# Side-chain preferences at a minibinder interface with an MpsC domain protein

A leucine in a target helix, surrounded by nonpolar binder side chains, marked the site studied here. The target was a bacterial Na+-translocating membrane potential-generating system MpsC domain-containing protein, and its partner was a 79-residue minibinder.

Target sequence: MNKTRGESEAAFTREIIRIEKEFLGRGPHEVRTFFLEDLIVVRLRGILTQAENKLSETQDGRELIKETRRRLFESARPLIEVAVKNILDCNIISMHTDISTHTGERIIVLTADVNLDKKFS

Starting binder sequence: DELYLIDDGREIVLTPRTIVEFVVRNNFDDDLLHFFQMLRVFRELGKTVTVEVVREDDDEITFRARIDNVEFEVTYRRR

A model of the two together, with the target as the first chain:
């Protein structure tokens, strides 16, 4: 089907929000998705819960948050791969992500097996 | 083993089902649900986790949680 780049970015954003709510806590405050050549970049803001904000007040607590969020993200990884295949008809070559416990943000960078700028030209 | 909420000396088992029942019956929102779910994940990771009610009134409840050597309190308001 001939979805636009913007429609595909929006569909992927909705799917990331759904996955984040299901596996990683309450939904993020803001999510932005960008396609750039073979990269898919997702920035999520407002991802920490009230309890995680309390836990993050110490360094030991921040390390606990990073440990749990890393583990939970690994459970979500297959769903993200399926979303890329279903929405963009391509496969992920690599996935890189981390959170900032100081700002409550996550960045996800995916490398796809196609040039998305060309796909949507 | 199982995660328990300590409330006035009583143990309430925190399973996915009982967490939802507790949140709904006591008129809390999803924030409390996510708090209990986070504690279960820490247990699954092998941490020592305790959680207890330390204050409760008609409007809110305060929990004290400990994960290994990290202790914190969090307060949730009823809807």
């Amino acid at each position: 089907m001939n979805k636009t780049r913007g429609e595909s970015e929006a569909a992927f954003t909705r799917e990331i929000i759904r996955i984040e709510k299901e596996f990683l806590g309450r939904g993020p405050h803001e999510v932005r998705t960008f396609f750039l050549e073979d990269l898919i970049v997702v920035r999520l803001r407002g991802i920490l819960t009230q309890a995680e904000n309390k836990l993050s007040e110490t360094q030991d607590g921040r390390e606990l948050i990073k440990e749990t969020r890393r583990r939970l993200f690994e459970s979500a990884r297959p769903l993200i791969e399926v979303a890329v295949k279903n929405i963009l008809d391509c496969n992920i070559i690599s996935m890189h992500t981390d959170i900032s416990t100081h700002t409550g943000e996550r960045i996800i960078v995916l490398t796809a097996d196609v040039n998305l700028d060309k796909k949507f030209s | 083993d199982e995660l328990y909420l300590i409330d006035d000396g009583r143990e309430i088992v925190l399973t996915p089902r009982t967490i939802v029942e507790f949140v709904v019956r006591n008129n809390f929102d999803d924030d409390l649900l996510h708090f209990f779910q986070m504690l279960r994940v820490f247990r699954e990771l092998g941490k020592t986790v305790t959680v207890e009610v330390v204050r409760e009134d008609d409007d809110e409840i305060t929990f004290r949680a400990r994960i290994d050597n990290v202790e914190f309190e969090v307060t949730y308001r009823r809807r």

That leucine, Leu55, formed a largely nonpolar surface with the target's Ala51, Leu64, Thr68 and Leu72, accompanied by the charged Arg26, Asp60, Glu67 and Arg71. The binder met it mainly through helix 2 and strand 5. All structures and shifts in binding were computed predictions, unconfirmed by experiment. Each binder mutant was compared with the working design, the best obtained up to that point.

## Strand 5 and the surface around target Ala51

F72Y added a hydroxyl to binder Phe72, which rested against target Leu55. The mutant was far inferior by the score. It had no reliable pose, so the cause is uncertain, but burying a hydroxyl against a leucine may have been costly.

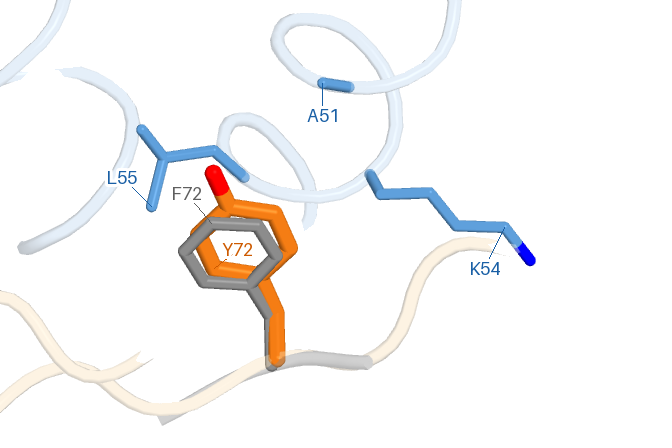
F72Y beside target Ala51, Lys54 and Leu55, with the old side chain gray, the new one orange and target residues blue. Dashes in these pictures mark polar contacts in a single prediction; some don't hold up in repeat predictions, and the text doesn't count them.

E73A shortened the neighboring Glu73, which only grazed target Lys54. The score was essentially unchanged. Alanine grazed the same lysine, and binder Lys47 gained contact with target Leu64. The glutamate's charge apparently contributed little.

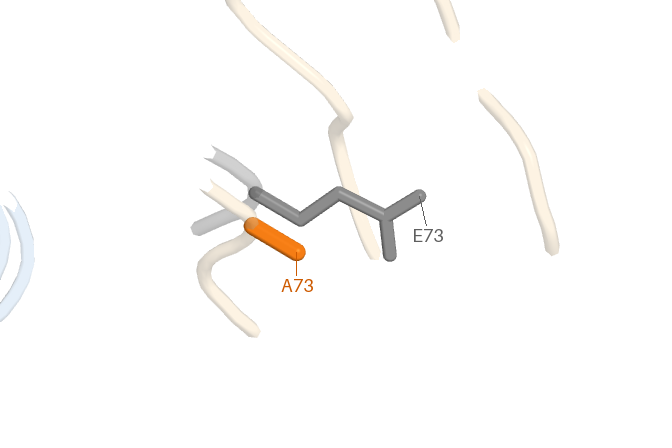
E73A, with no target residue near enough to be drawn.

V74Y placed an aromatic ring where binder Val74 touched target Gln50. The calculation disfavored it. Tyrosine reached both Gln50 and Ala51 of the target, and binder Lys47 met target Leu64, but the backbone hydrogen bond from binder Thr75 to Gln50 disappeared. The ring may have displaced the strand.

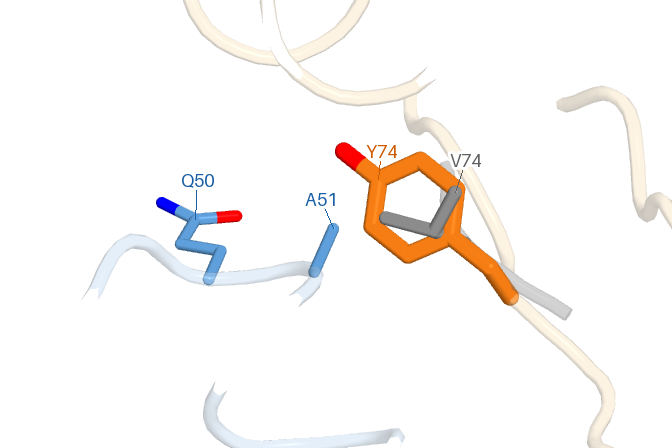
V74Y with target Gln50 and Ala51.

In helix 2, F35L replaced the ring of Phe35, which lay against target Ala51. The mutant scored about level with the working design. Leucine kept that contact, while binder Val74 gained target Lys54 and binder His34 lost target Gly25. An aliphatic side chain seemed sufficient here.

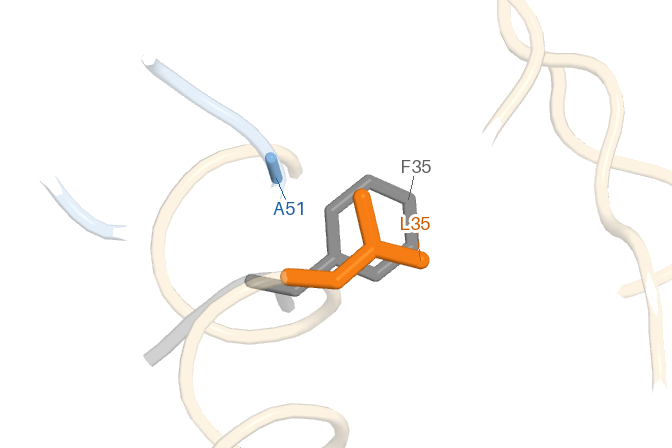
F35L with target Ala51.

## The loops and the adjoining nonpolar face

K47R altered the binder loop lysine that formed a salt bridge with target Glu67. The calculation showed no real preference. Arginine preserved the bridge and leaned on target Leu64, while binder Val41 lost target Leu72. Either cation could apparently pair with the glutamate.

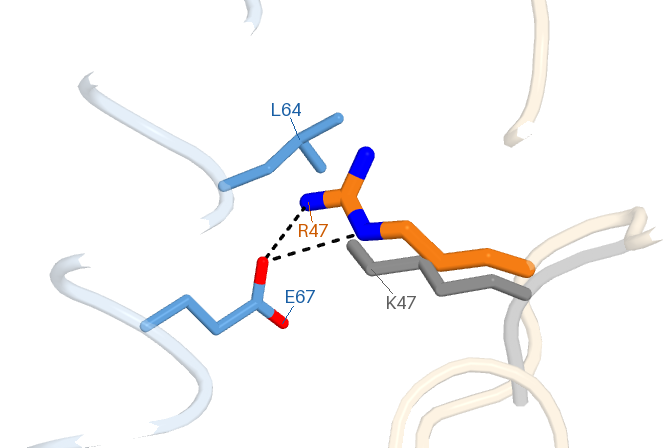
K47R with target Leu64 and Glu67.

H34Q+F72I+V74Q replaced binder His34, which lay on target Gly25 and Arg26, along with Phe72 and Val74, the partners of target Leu55 and Gln50. This combination was strongly disfavored. Gln34 kept only target Arg26, Ile72 touched target Lys54 and Leu55, and Gln74 shifted to target Ala51. Binder Met38 and Lys47 also gained target Ala51 and Leu64, respectively. Losing both rings may have worsened the fit, although no single change could be blamed.

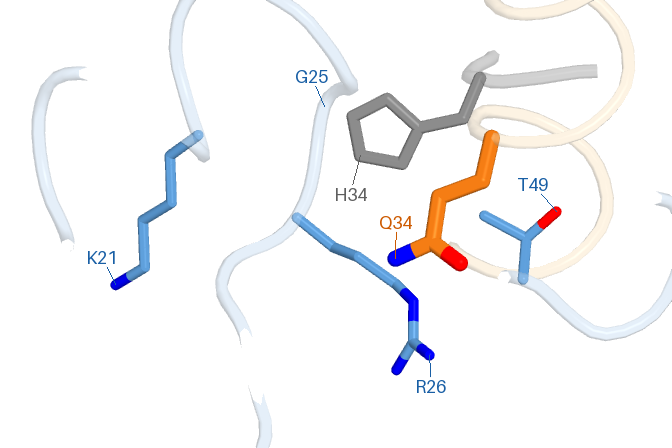
H34Q with target Lys21, Gly25, Arg26 and Thr49.

M38L+I67M+F72R changed binder residues that all touched target Leu55, with Ile67 of strand 4 also reaching target Leu64. By the score, it was much inferior. No dependable complex emerged. Placing arginine's charge against a leucine was a plausible cause, though its effect was not isolated.

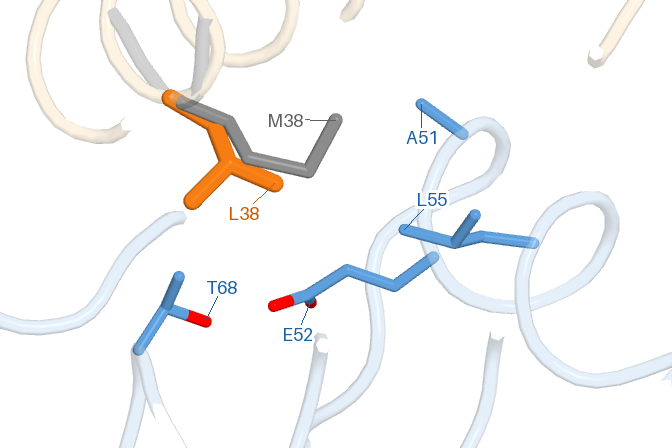
M38L overlaid on the working design's pose, with target Ala51, Glu52, Leu55 and Thr68.

K47I put a branched hydrocarbon in place of the lysine paired with target Glu67. The calculation disfavored it heavily. The salt bridge was gone, and isoleucine only brushed target Leu64. Binder Met38 moved from target Leu55 to Ala51 and Glu52, while binder Val70 picked up Leu55. Since arginine had been tolerated, the result suggested that positive charge mattered at position 47.

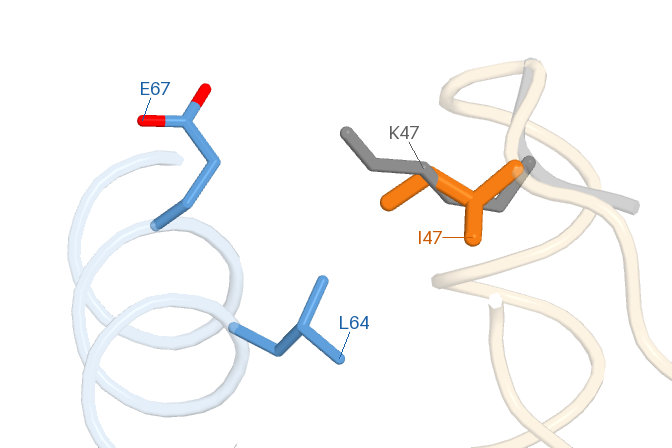
K47I with target Leu64 and Glu67.

F42I+L45R+Y76I involved binder Phe42, which contacted target Leu55, Leu64 and Thr68; binder Leu45, which contacted target Thr68 and Arg71; and binder Tyr76, which skimmed target Gln50 and Ala51. The mutant proved far inferior by the score and could not be placed with confidence. Repulsion between the new arginine and target Arg71 was one possible contributor.

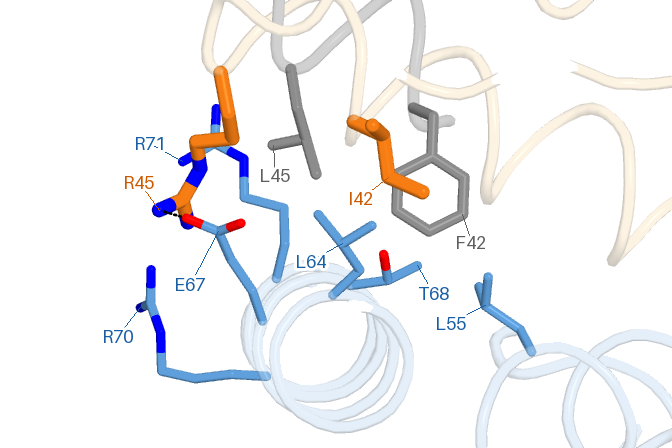
L45R and F42I with target Leu55, Leu64, Glu67, Thr68, Arg70 and Arg71.

N69H changed a binder loop asparagine in marginal contact with target Asp60. The score hardly moved. Histidine lay against Asp60 and hydrogen-bonded to it. Binder Lys47 and Val70 gained target Leu64 and Leu55, respectively, while binder Val41 lost target Thr68. The new bond may merely have replaced one to water.

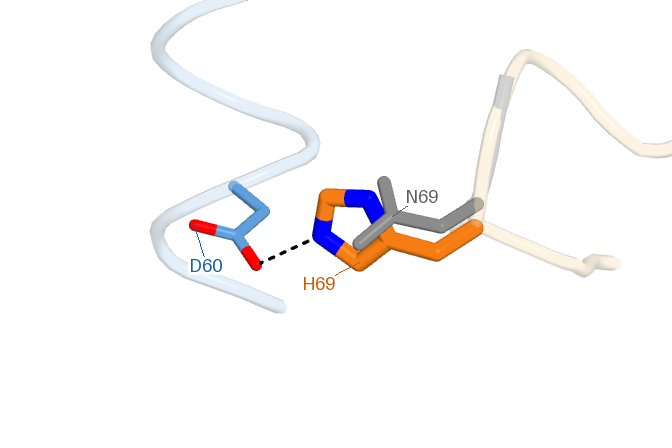
N69H with target Asp60.

## Helix 2, from the target's Gly25 loop to Arg71

H34W+F42R+L45D enlarged binder His34, beside target Gly25 and Arg26, and put charges in place of Phe42 and Leu45, which together covered target Leu55, Leu64, Thr68 and Arg71. It was strongly disfavored relative to the working design, still the starting sequence. No trustworthy pose was found. Burial of charge or crowding by tryptophan could have been responsible.

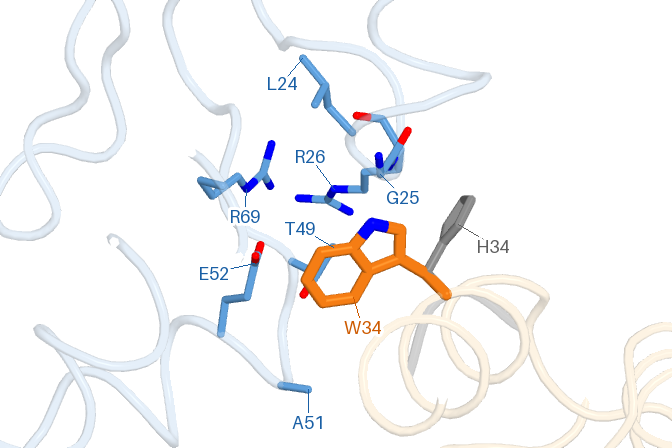
H34W overlaid on the working design's pose, with target residues including Gly25, Arg26 and Thr49.

H34Y+M38L+F42N replaced binder His34 at target Gly25 and Arg26, binder Met38 at target Leu55, and binder Phe42 at target Leu55, Leu64 and Thr68. The mutant was superior by the score and became the working design. Tyr34 kept the loop contacts, added target Thr49 and hydrogen-bonded to the Gly25 backbone. Leu38 only grazed target Ala51, Leu55 and Thr68, whereas Asn42 hydrogen-bonded to Thr68. Binder Val74 moved from target Gln50 to Ala51 and Lys54. Fuller coverage of the loop and a polar partner for the threonine may have outweighed the lost packing, but the credit belonged to the set.

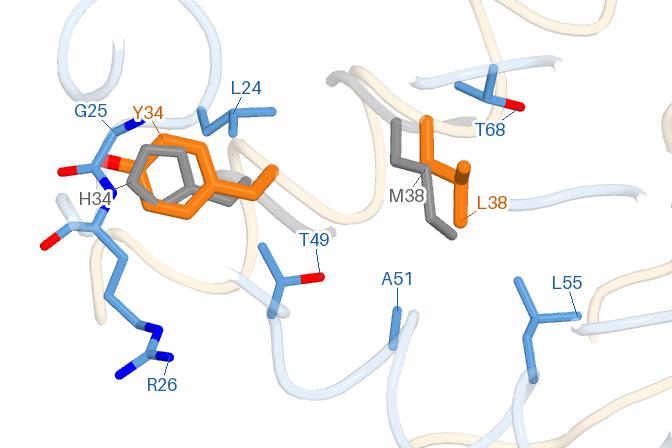
H34Y and M38L with target residues including Gly25, Arg26, Thr49, Leu55 and Thr68.

V41L lengthened binder Val41, which now rested on target Leu72. It was neither favored nor disfavored, and valine was retained. Leucine added contact with target Thr68, suggesting that there was room for a larger side chain but little reward for filling it.

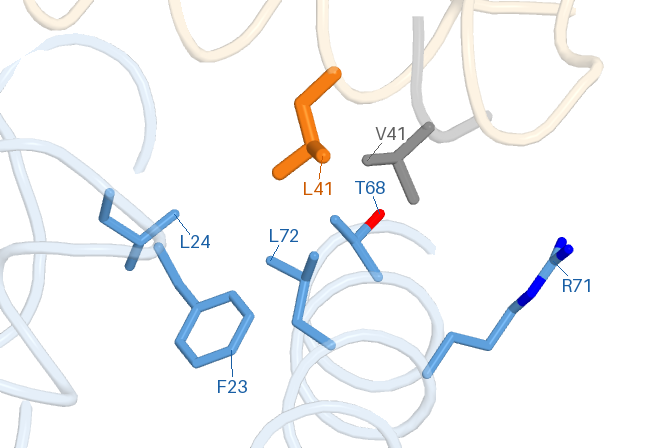
V41L with target Phe23, Leu24, Thr68, Arg71 and Leu72.

Y34F removed the hydroxyl from binder Tyr34, which bonded to target Gly25 and also lay against Arg26 and Thr49. The two designs were about equal by the score, so tyrosine stayed. Phenylalanine lost the hydrogen bond but preserved the packing, implying that any benefit at this position came mainly from the ring.

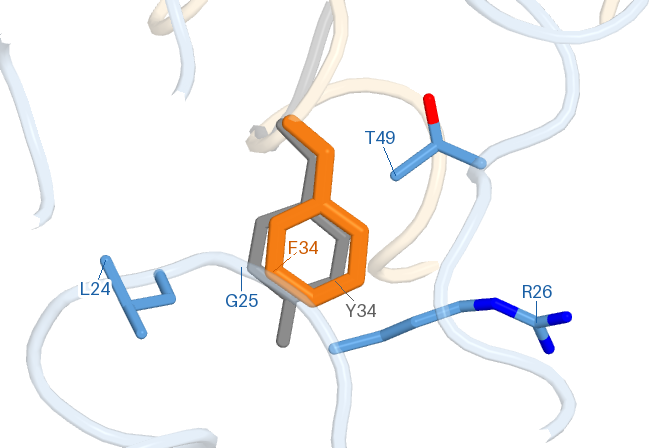
Y34F with target Leu24, Gly25, Arg26 and Thr49.

L38R+L45T+E73G altered binder Leu38, loosely adjoining target Ala51, Leu55 and Thr68; binder Leu45, against target Arg71; and binder Glu73, just reaching target Lys54. The calculation strongly disfavored the mutant and gave no reliable pose. Arginine may have been ill suited to the nonpolar center, and glycine may have loosened the strand.

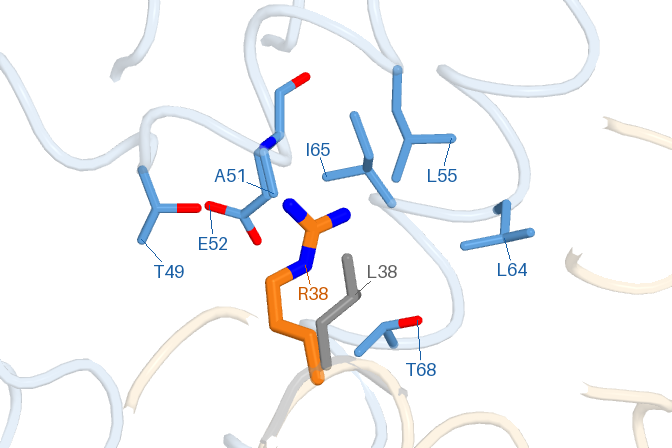
L38R overlaid on the working design's pose, with target residues including Ala51, Leu55, Leu64 and Thr68.

Y34P+F35G+T75D replaced the binder rings covering target Gly25, Arg26, Thr49 and Ala51, together with binder Thr75, whose backbone bonded to target Gln50. The result was far inferior by the score. Its binding mode was left uncertain. Adjacent proline and glycine could have disrupted helix 2, besides removing its aromatic surface.

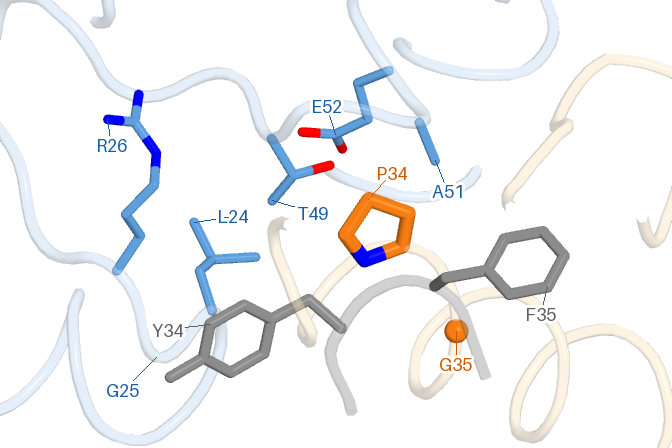
Y34P and F35G overlaid on the working design's pose, with target residues including Gly25, Arg26, Thr49 and Ala51.

## Helix 1, outside the contact surface

I19E introduced a carboxylate at binder Ile19, which had no persistent contact with the target. The calculation favored this change, and it was carried forward. Glu19 made no lasting contact either. Elsewhere, binder Gln37 gained target Leu72, binder Leu38 settled on target Leu55, and binder Val74 exchanged target Ala51 for Gln50. An indirect adjustment of helix 2 was possible, but the contacts did not establish a cause.

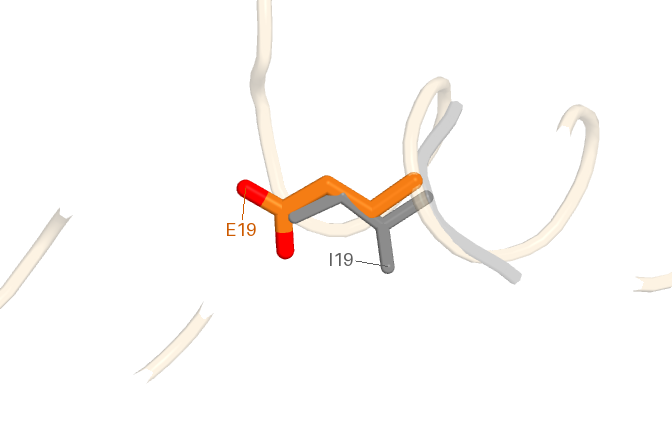
I19E, with no target residue close enough to be shown.

## The interface as a whole

The best design overall carried I19E+H34Y+M38L+F42N. It was far superior to the start by the score, and its interface was predicted with confidence.

Final binder sequence: DELYLIDDGREIVLTPRTEVEFVVRNNFDDDLLYFFQLLRVNRELGKTVTVEVVREDDDEITFRARIDNVEFEVTYRRR

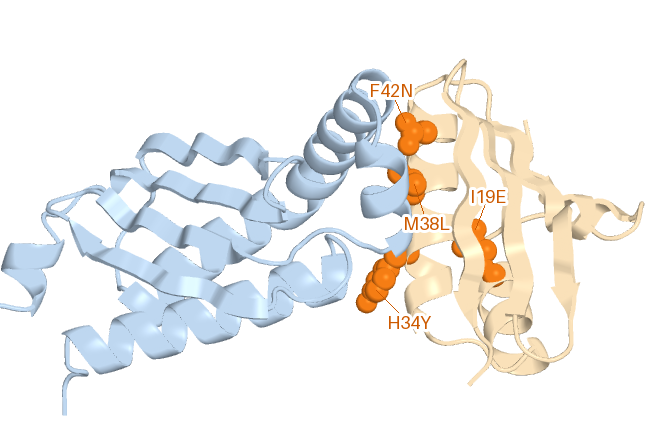
The whole final complex, with the target pale blue, the binder pale orange and side chains differing from the start as orange spheres.

The predictions favored a nonpolar center, with binder Leu38 and Phe72 on target Leu55, binder Ile67 and Val70 on target Leu64, and binder Val41 and Leu45 along the target helix bearing Arg71. Tyrosine or phenylalanine suited binder position 34 against the target loop, phenylalanine or leucine served at 35, and valine or leucine at 41.

Around that center, the calculation preferred lysine or arginine at binder position 47, opposite target Glu67, and a compact valine at 74, with the Thr75 backbone bonded to target Gln50. The best model also paired binder Asn42 with target Thr68 and binder Glu44 with target Arg71, though neither was tested alone, and it benefited from glutamate at 19. The changes predicted to be worth avoiding were tyrosine at 72 or 74 and loss of the charge at 47. Less certainly, since they arose only in combinations, the same applied to charges at 38, 42, 45 or 72 and to proline or glycine in helix 2.